# Nanobody substitutions at a RICIN domain interface

The target was a RICIN domain-containing protein from Streptomyces.

Target sequence: PAPPAPPASGTYRYRNGNNGKCITQVFGSSDFGDCSDGSARWTVQGRSDGSFKLVNQQSGQCLYSNGLGQAVFVGDCAQDIGRIWRTGANGSLRSDLGGGCLDLGMASGLVTKSCGGEASQRWTRQS

Starting nanobody: QLQLQESGPGLVKPSETLSLTCTVSGGSITFSNDLWGWIRQPPGKGLEWIGHIYHSGKRNYEPSLENRVTISVDTSKNQFSLKLSSVTAADTAVYYCARGNRKTGKEHRGQGTLVTVSS

Backbone model:
Amino acid sequence: PAPPAPPASGTYRYRNGNNGKCITQVFGSSDFGDCSDGSARWTVQGRSDGSFKLVNQQSGQCLYSNGLGQAVFVGDCAQDIGRIWRTGANGSLRSDLGGGCLDLGMASGLVTKSCGGEASQRWTRQS
Amino acid sequence: QLQLQESGPGLVKPSETLSLTCTVSGGSITFSNDLWGWIRQPPGKGLEWIGHIYHSGKRNYEPSLENRVTISVDTSKNQFSLKLSSVTAADTAVYYCARGNRKTGKEHRGQGTLVTVSS
Repeated sequence: PAPPAPPASGTYRYRNGNNGKCITQVFGSSDFGDCSDGSARWTVQGRSDGSFKLVNQQSGQCLYSNGLGQAVFVGDCAQDIGRIWRTGANGSLRSDLGGGCLDLGMASGLVTKSCGGEASQRWTRQS
Repeated sequence: QLQLQESGPGLVKPSETLSLTCTVSGGSITFSNDLWGWIRQPPGKGLEWIGHIYHSGKRNYEPSLENRVTISVDTSKNQFSLKLSSVTAADTAVYYCARGNRKTGKEHRGQGTLVTVSS
């Protein structure tokens, strides 16, 4: 059988369906910020199984989950399950570590939460 | 204008605790739009985030360092600090304190201070 199609490559911004902000990086932490921010662009590095890493264009570092319910960080692109993401239902970004969907944190930053289809878990990919 | 200045010993012995202070002038340590943190650059390597204060009483630490790192703030002195315990030669680096704007992602760093871990 043919191998799975690779995920779409390229550099994109990911805009949140709840607050209209984009995934950004501050230090080793992810956040939601202005989509015009220099850290708002992420390069999709596809994997053969259809998953991908998200590499910040400005820092060269990878978005990673530290587990369901935990903060999402940005760090060196290691071979770590927490750096592996998949597109899920309704534009969600699902982490292979614990299966959570990328969502907005309470005070700041991004977290993974149980996937529930909420607008805060919808990330519109745009160039 | 806001200025950040690192201070502390430049030489720390293995197994001891590295301790640095960042003094902030020209503005106050607040958290509404700002994160206050520490990054470092080991010789020949890129910048490594250590941790930051993102809300009064709340910190994020790089997960591999979490068990050895404490970041504290003293608003009365307009300072924040780093303690990194049980150091080894791998902790030798230029250490920077920094302010990060959570809306824009921009960072403003201090001048940096070299800390060497050596017997």

All structures and changes in binding described here were predicted by computer, and none was measured experimentally.

## 1. L35→Y/H52→L/H55→S/R102→Y

The first mutant changed the binder's L35 in CDR1, H52 and H55 in CDR2, and R102 in CDR3. Their contacts were unknown because the starting nanobody could not be placed reliably on the target. Predicted binding was reduced, and the starting design remained the parent sequence. The mutant's placement was also uncertain, leaving no structural explanation.

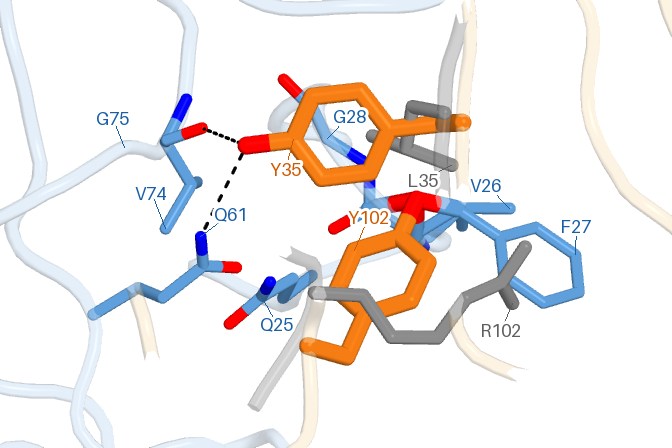
R102→Y/L35→Y near target Q25, V26 and F27, with the old binder overlaid on the new pose (old side chains gray, new ones orange, target residues blue). Here and below, any dashes link polar atoms that lie close in one sampled model; a bond that most other predictions lack is treated as absent in the text.

## 2. H55→D/N60→Q/N101→K/K103→G

Two substitutions fell in CDR2 and two in CDR3, again at positions without assignable contacts. Predicted affinity increased greatly, and this mutant became the parent sequence.

A defined interface emerged, with binder Q60 hydrogen-bonding to target S29. Binder K101 grazed target V26, G103 lay lightly against target T24, D37 and S39, and D55 had no consistent partner. Glutamine's extra reach and glycine's small size may both have helped, though no substitution was tested separately.

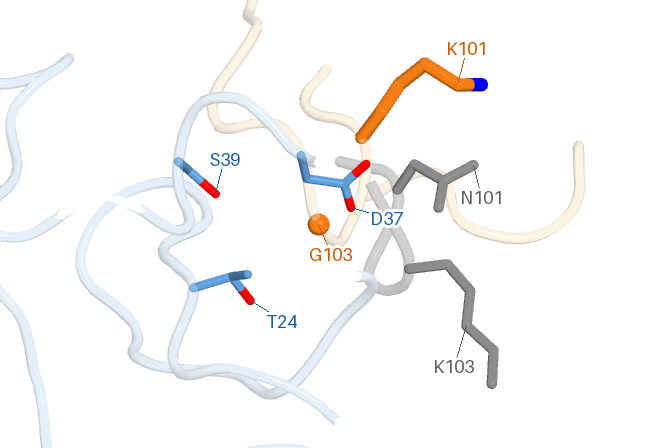
K103→G/N101→K with target T24, D37 and S39.

## 3. G103→R/G105→M

Two CDR3 glycines received long side chains. G103 had skimmed target T24, D37 and S39, while G105 had shared a main-chain hydrogen bond with target Q25. The pair was predicted to be strongly deleterious and was discarded. No reliable binding mode remained, perhaps because the loop needed glycine's compactness or flexibility to bring its backbone against the target.

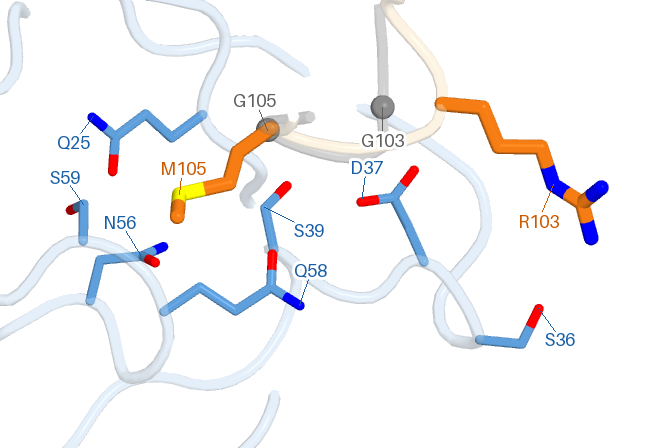
G103→R/G105→M near target Q25, D37, S39 and Q58.

## 4. L35→I/R102→L

Binder L35 had rested against target V26 and F27, while R102 had formed a salt bridge with target D31 and leaned on S108. Replacing them was predicted to destabilize the complex severely, so the parent sequence stayed. The mutant could not be positioned with confidence. Leucine could not have paired with a carboxylate, and isoleucine's branching may have fitted the hydrophobic patch poorly.

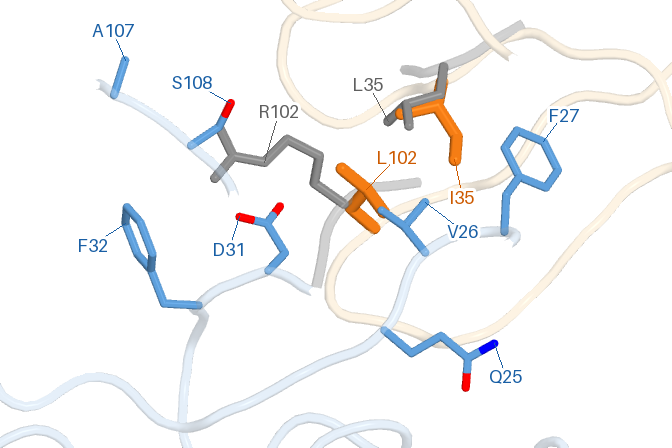
L35→I/R102→L overlaid on the earlier pose, beside target V26, F27, D31 and S108.

## 5. L35→F/G103→K

An aromatic ring replaced the leucine touching target V26 and F27, and lysine returned to binder position 103, near target T24, D37 and S39. Predicted affinity decreased sharply, and neither substitution was kept. The interface became undefined, as it had been with the original K103. This was consistent with a need for glycine there, although phenylalanine could also have crowded target F27.

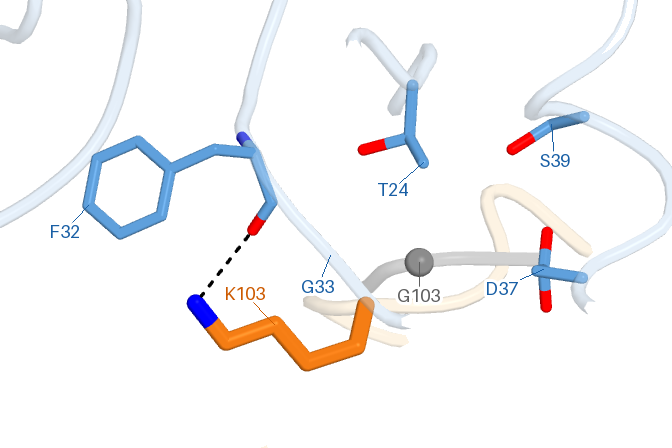
G103→K with target T24, F32, D37 and S39.

## 6. G100→Y/R102→H

In CDR3, G100 had brushed target V26 and F27, and R102 had engaged target D31 and S108. These substitutions were expected to hurt considerably and were dropped. No trustworthy contacts could be assigned. Tyrosine may have lacked room, while histidine, shorter and mostly uncharged, was probably a poor stand-in for arginine.

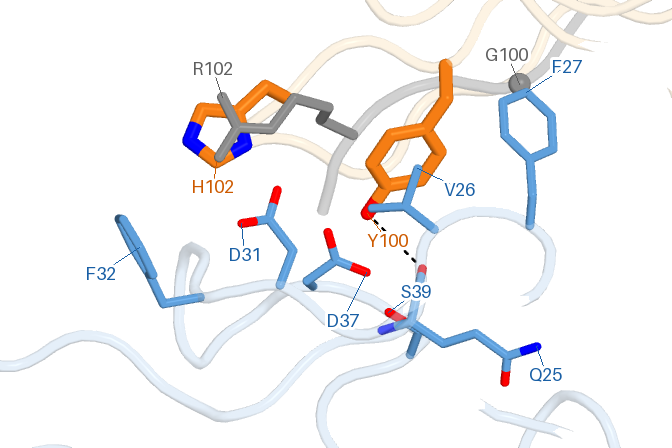
G100→Y/R102→H near target V26, F27 and D31.

## 7. L35→I/Y54→F/A98→S/R102→V

Binder L35 and A98 had both pressed against target F27. Y54 in CDR2 had just reached target S108, which R102 contacted along with target D31. Predicted binding was greatly reduced, leaving the parent sequence in place. The mutant had no dependable orientation. Losing arginine's polar end or putting a serine hydroxyl against an aromatic ring were plausible but inseparable causes.

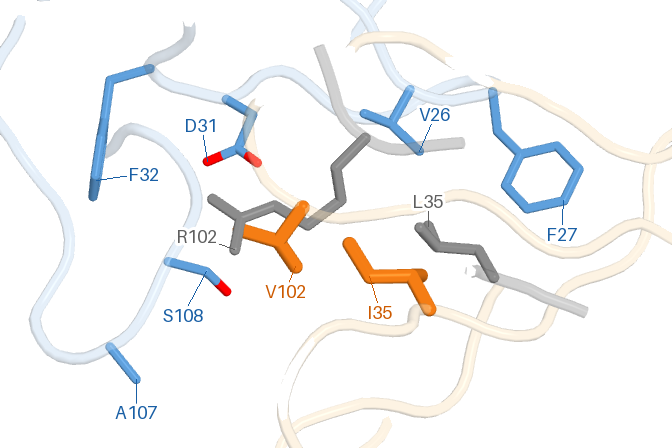
L35→I/R102→V with target V26, F27, D31 and S108.

## 8. K58→Q/K101→M/R102→L/T104→S

K58 in CDR2 had hydrogen-bonded to target S108. In CDR3, R102 had paired with target D31, K101 had grazed target V26, and T104 had loosely met target Q25, D37, S39 and Q58. The combination was predicted to be highly deleterious and was rejected. Placement became uncertain even with binder L35 intact, casting suspicion on the recurring loss of R102 without isolating it.

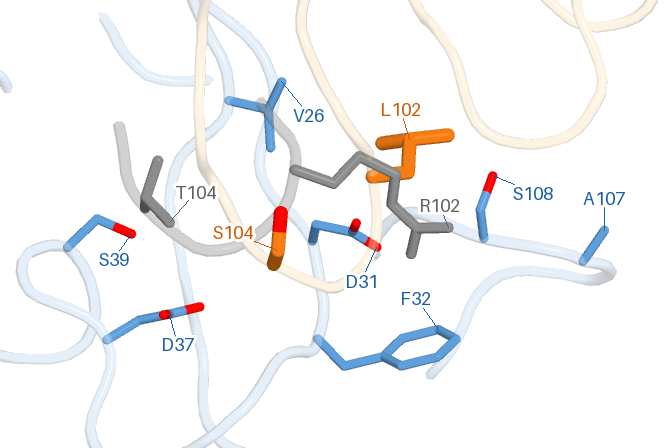
R102→L/T104→S near target D31, D37, S39 and S108.

## 9. G37→V/E107→V

Valines replaced two binder residues around target F27: G37 in CDR1, which had scarcely reached it, and E107 in CDR3, which had lain against it. Predicted affinity decreased, and the parent sequence was retained.

Both valines and binder I39 now contacted target F27, and binder W49 met target S29. However, binder L35 and H52 lost their packing against F27, and framework E62 lost its hydrogen bond to target Y64. The added hydrophobic groups apparently displaced existing contacts.

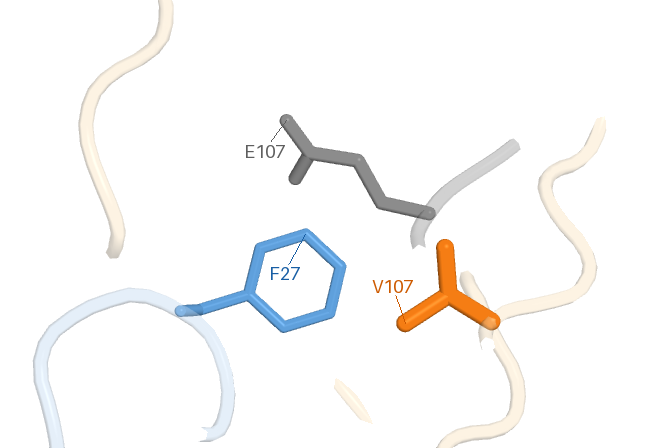
E107→V beside target F27.

## 10. K58→Q/R59→T

This mutant removed two positive charges from CDR2, where K58 had hydrogen-bonded to target S108 and R59 had lacked a stable partner. It was predicted to stabilize the complex substantially and became the parent sequence.

Binder Q58 only brushed target A107, and T59 made no lasting contact. The gains appeared in CDR3, where the G103 backbone hydrogen-bonded to target T24 and D31, and T104 to target D37. The loop may have settled more favorably. Binder R102 lost its salt bridge to target D31, so that ion pair seemed dispensable.

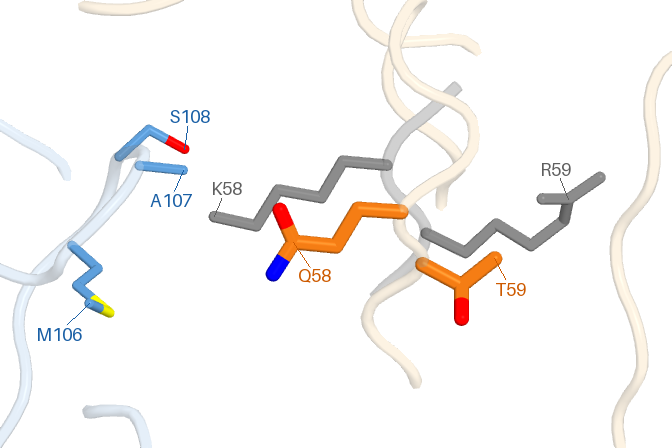
K58→Q/R59→T with target M106, A107 and S108.

## 11. D34→N/T104→R

D34 in CDR1 had made no persistent contact, whereas T104 in CDR3 had hydrogen-bonded to target D37. The substitutions were predicted to be beneficial, and both were carried forward.

Binder N34 remained unengaged, and R104 lightly touched target T24, Q25, V26, D37 and S39. Binder Y54 gained packing against target S108, while G105 lost backbone hydrogen bonds to target Q25 and S39. These contacts did not clearly explain the gain, although a more positive binder may have suited the acidic target residues D31 and D37.

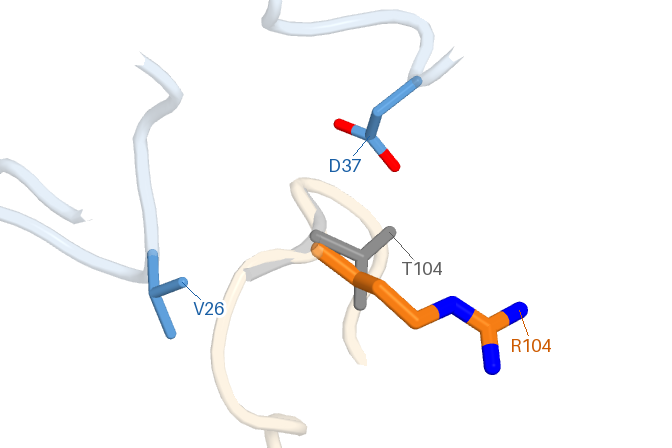
T104→R near target V26 and D37.

## 12. L35→K/G37→Q/Q58→D/R102→K

Binder L35 had contacted target V26 and F27, with G37 at the edge of F27. Binder Q58 had grazed target A107, while R102 had hydrogen-bonded to the A107 backbone and rested on target S108. Predicted affinity decreased steeply, and the mutant was set aside. No credible interface remained. Polar groups probably suited the hydrophobic patch poorly, and lysine at 102 preserved the charge but not arginine's hydrogen-bonding geometry.

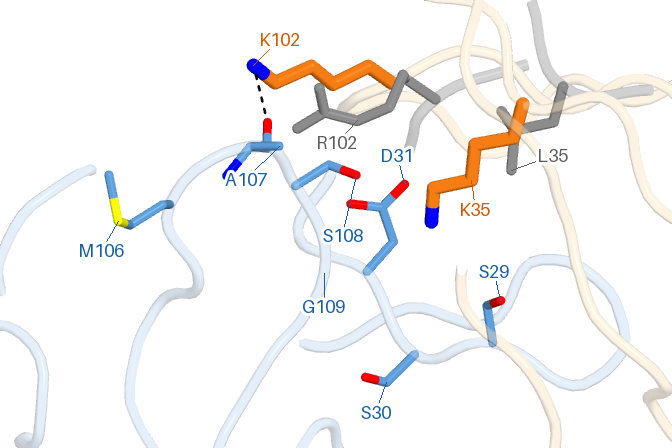
L35→K/R102→K with target S29, D31, A107 and S108.

## 13. H52→N/Q58→M/G103→S/R104→L

In CDR2, H52 had lain against target F27, and Q58 had skimmed target A107. In CDR3, the G103 backbone had bonded to target T24 and D31, beside the loosely engaged R104. The set was expected to hurt badly and was not adopted.

Binder N52 still contacted F27 and added a hydrogen bond to target S29, while M58 met target S108. However, S103 merely grazed target D37, and L104 disengaged. Binder I39 also lost contact with F27, and Y54 lost its hydrogen bond to S108. These losses, including the backbone bonds at 103, probably outweighed the gains.

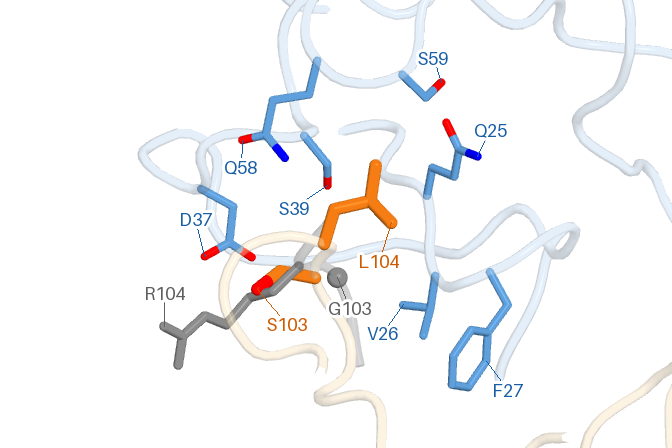
G103→S/R104→L near target Q25, D37 and S39, with the old binder overlaid on the new pose.

## 14. H52→V/G100→V/R102→N/G105→L

Binder H52 and, more faintly, G100 had touched target F27. R102 had engaged target A107 and S108, and the G105 backbone had hydrogen-bonded to target D37 and Q58. A large destabilization of the complex was predicted, so the parent sequence stood. The binding mode was unresolved, but branched side chains may have distorted CDR3, and asparagine may have fallen short of A107.

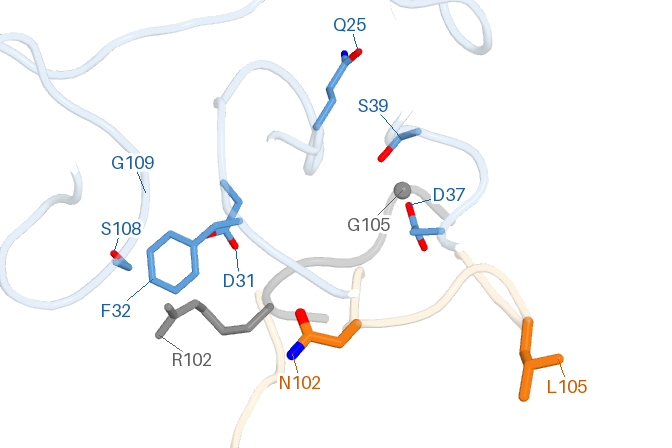
R102→N/G105→L overlaid on the earlier pose, near target Q25, D31, D37 and S108.

## 15. G37→L/Y54→L

Leucines replaced binder G37, at the margin of target F27, and Y54, which had both packed against and hydrogen-bonded to target S108. Predicted binding was much reduced, and the substitutions were discarded.

Binder L37 reached F27 and L54 met target A107, while binder W49 and Q60 gained contacts with target S29 and F73, respectively. Yet binder L35, H52 and A98 all lost their packing against F27. As with valine, bulk at 37 seemed to displace the ring from its other partners, although losing the tyrosine may also have mattered.

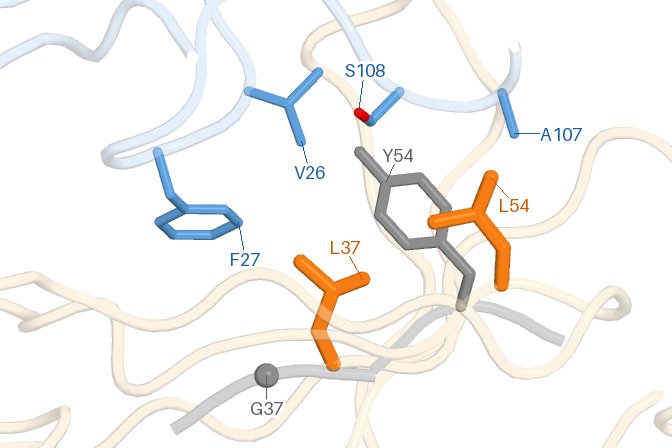
G37→L/Y54→L with target V26, F27, A107 and S108.

## What the predictions favored

The best design was mutant 11, which carried D34→N/H55→D/K58→Q/R59→T/N60→Q/N101→K/K103→G/T104→R. It had a confidently modelled interface and far better predicted binding than the starting nanobody.

Final sequence: QLQLQESGPGLVKPSETLSLTCTVSGGSITFSNNLWGWIRQPPGKGLEWIGHIYDSGQTQYEPSLENRVTISVDTSKNQFSLKLSSVTAADTAVYYCARGKRGRGKEHRGQGTLVTVSS

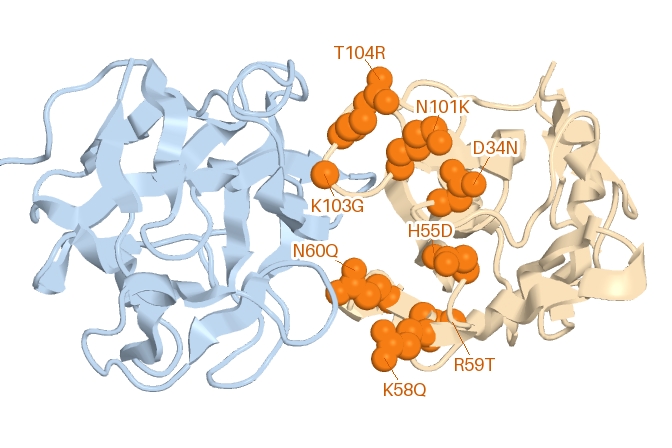
The final complex, with the target pale blue, the binder pale orange and side chains that differ from the start as orange spheres.

The predictions favored enclosing target F27 with binder L35, I39, W49, H52, A98 and E107, a largely aliphatic and aromatic lining, with glycines at 37 and 100 apparently leaving room. Nearby, binder P63 rested against target Y64, N66 and F73, and the polar side chains of binder Q60 and E62 hydrogen-bonded to target S29 and Y64.

They also favored glycines at binder 103 and 105, whose backbones bonded to target T24 and D31, and to target D37 and Q58, respectively. At target A107 and S108, the preferred partners were binder Y54 and R102, large side chains able both to pack and to hydrogen-bond. Neutral polar residues were preferred to the original basic pair at binder 58 and 59.

The changes to avoid were enlarging those four glycines and replacing L35 or R102, even when the result offered new hydrophobic contacts. Because every mutant combined substitutions, each of these preferences remained an inference.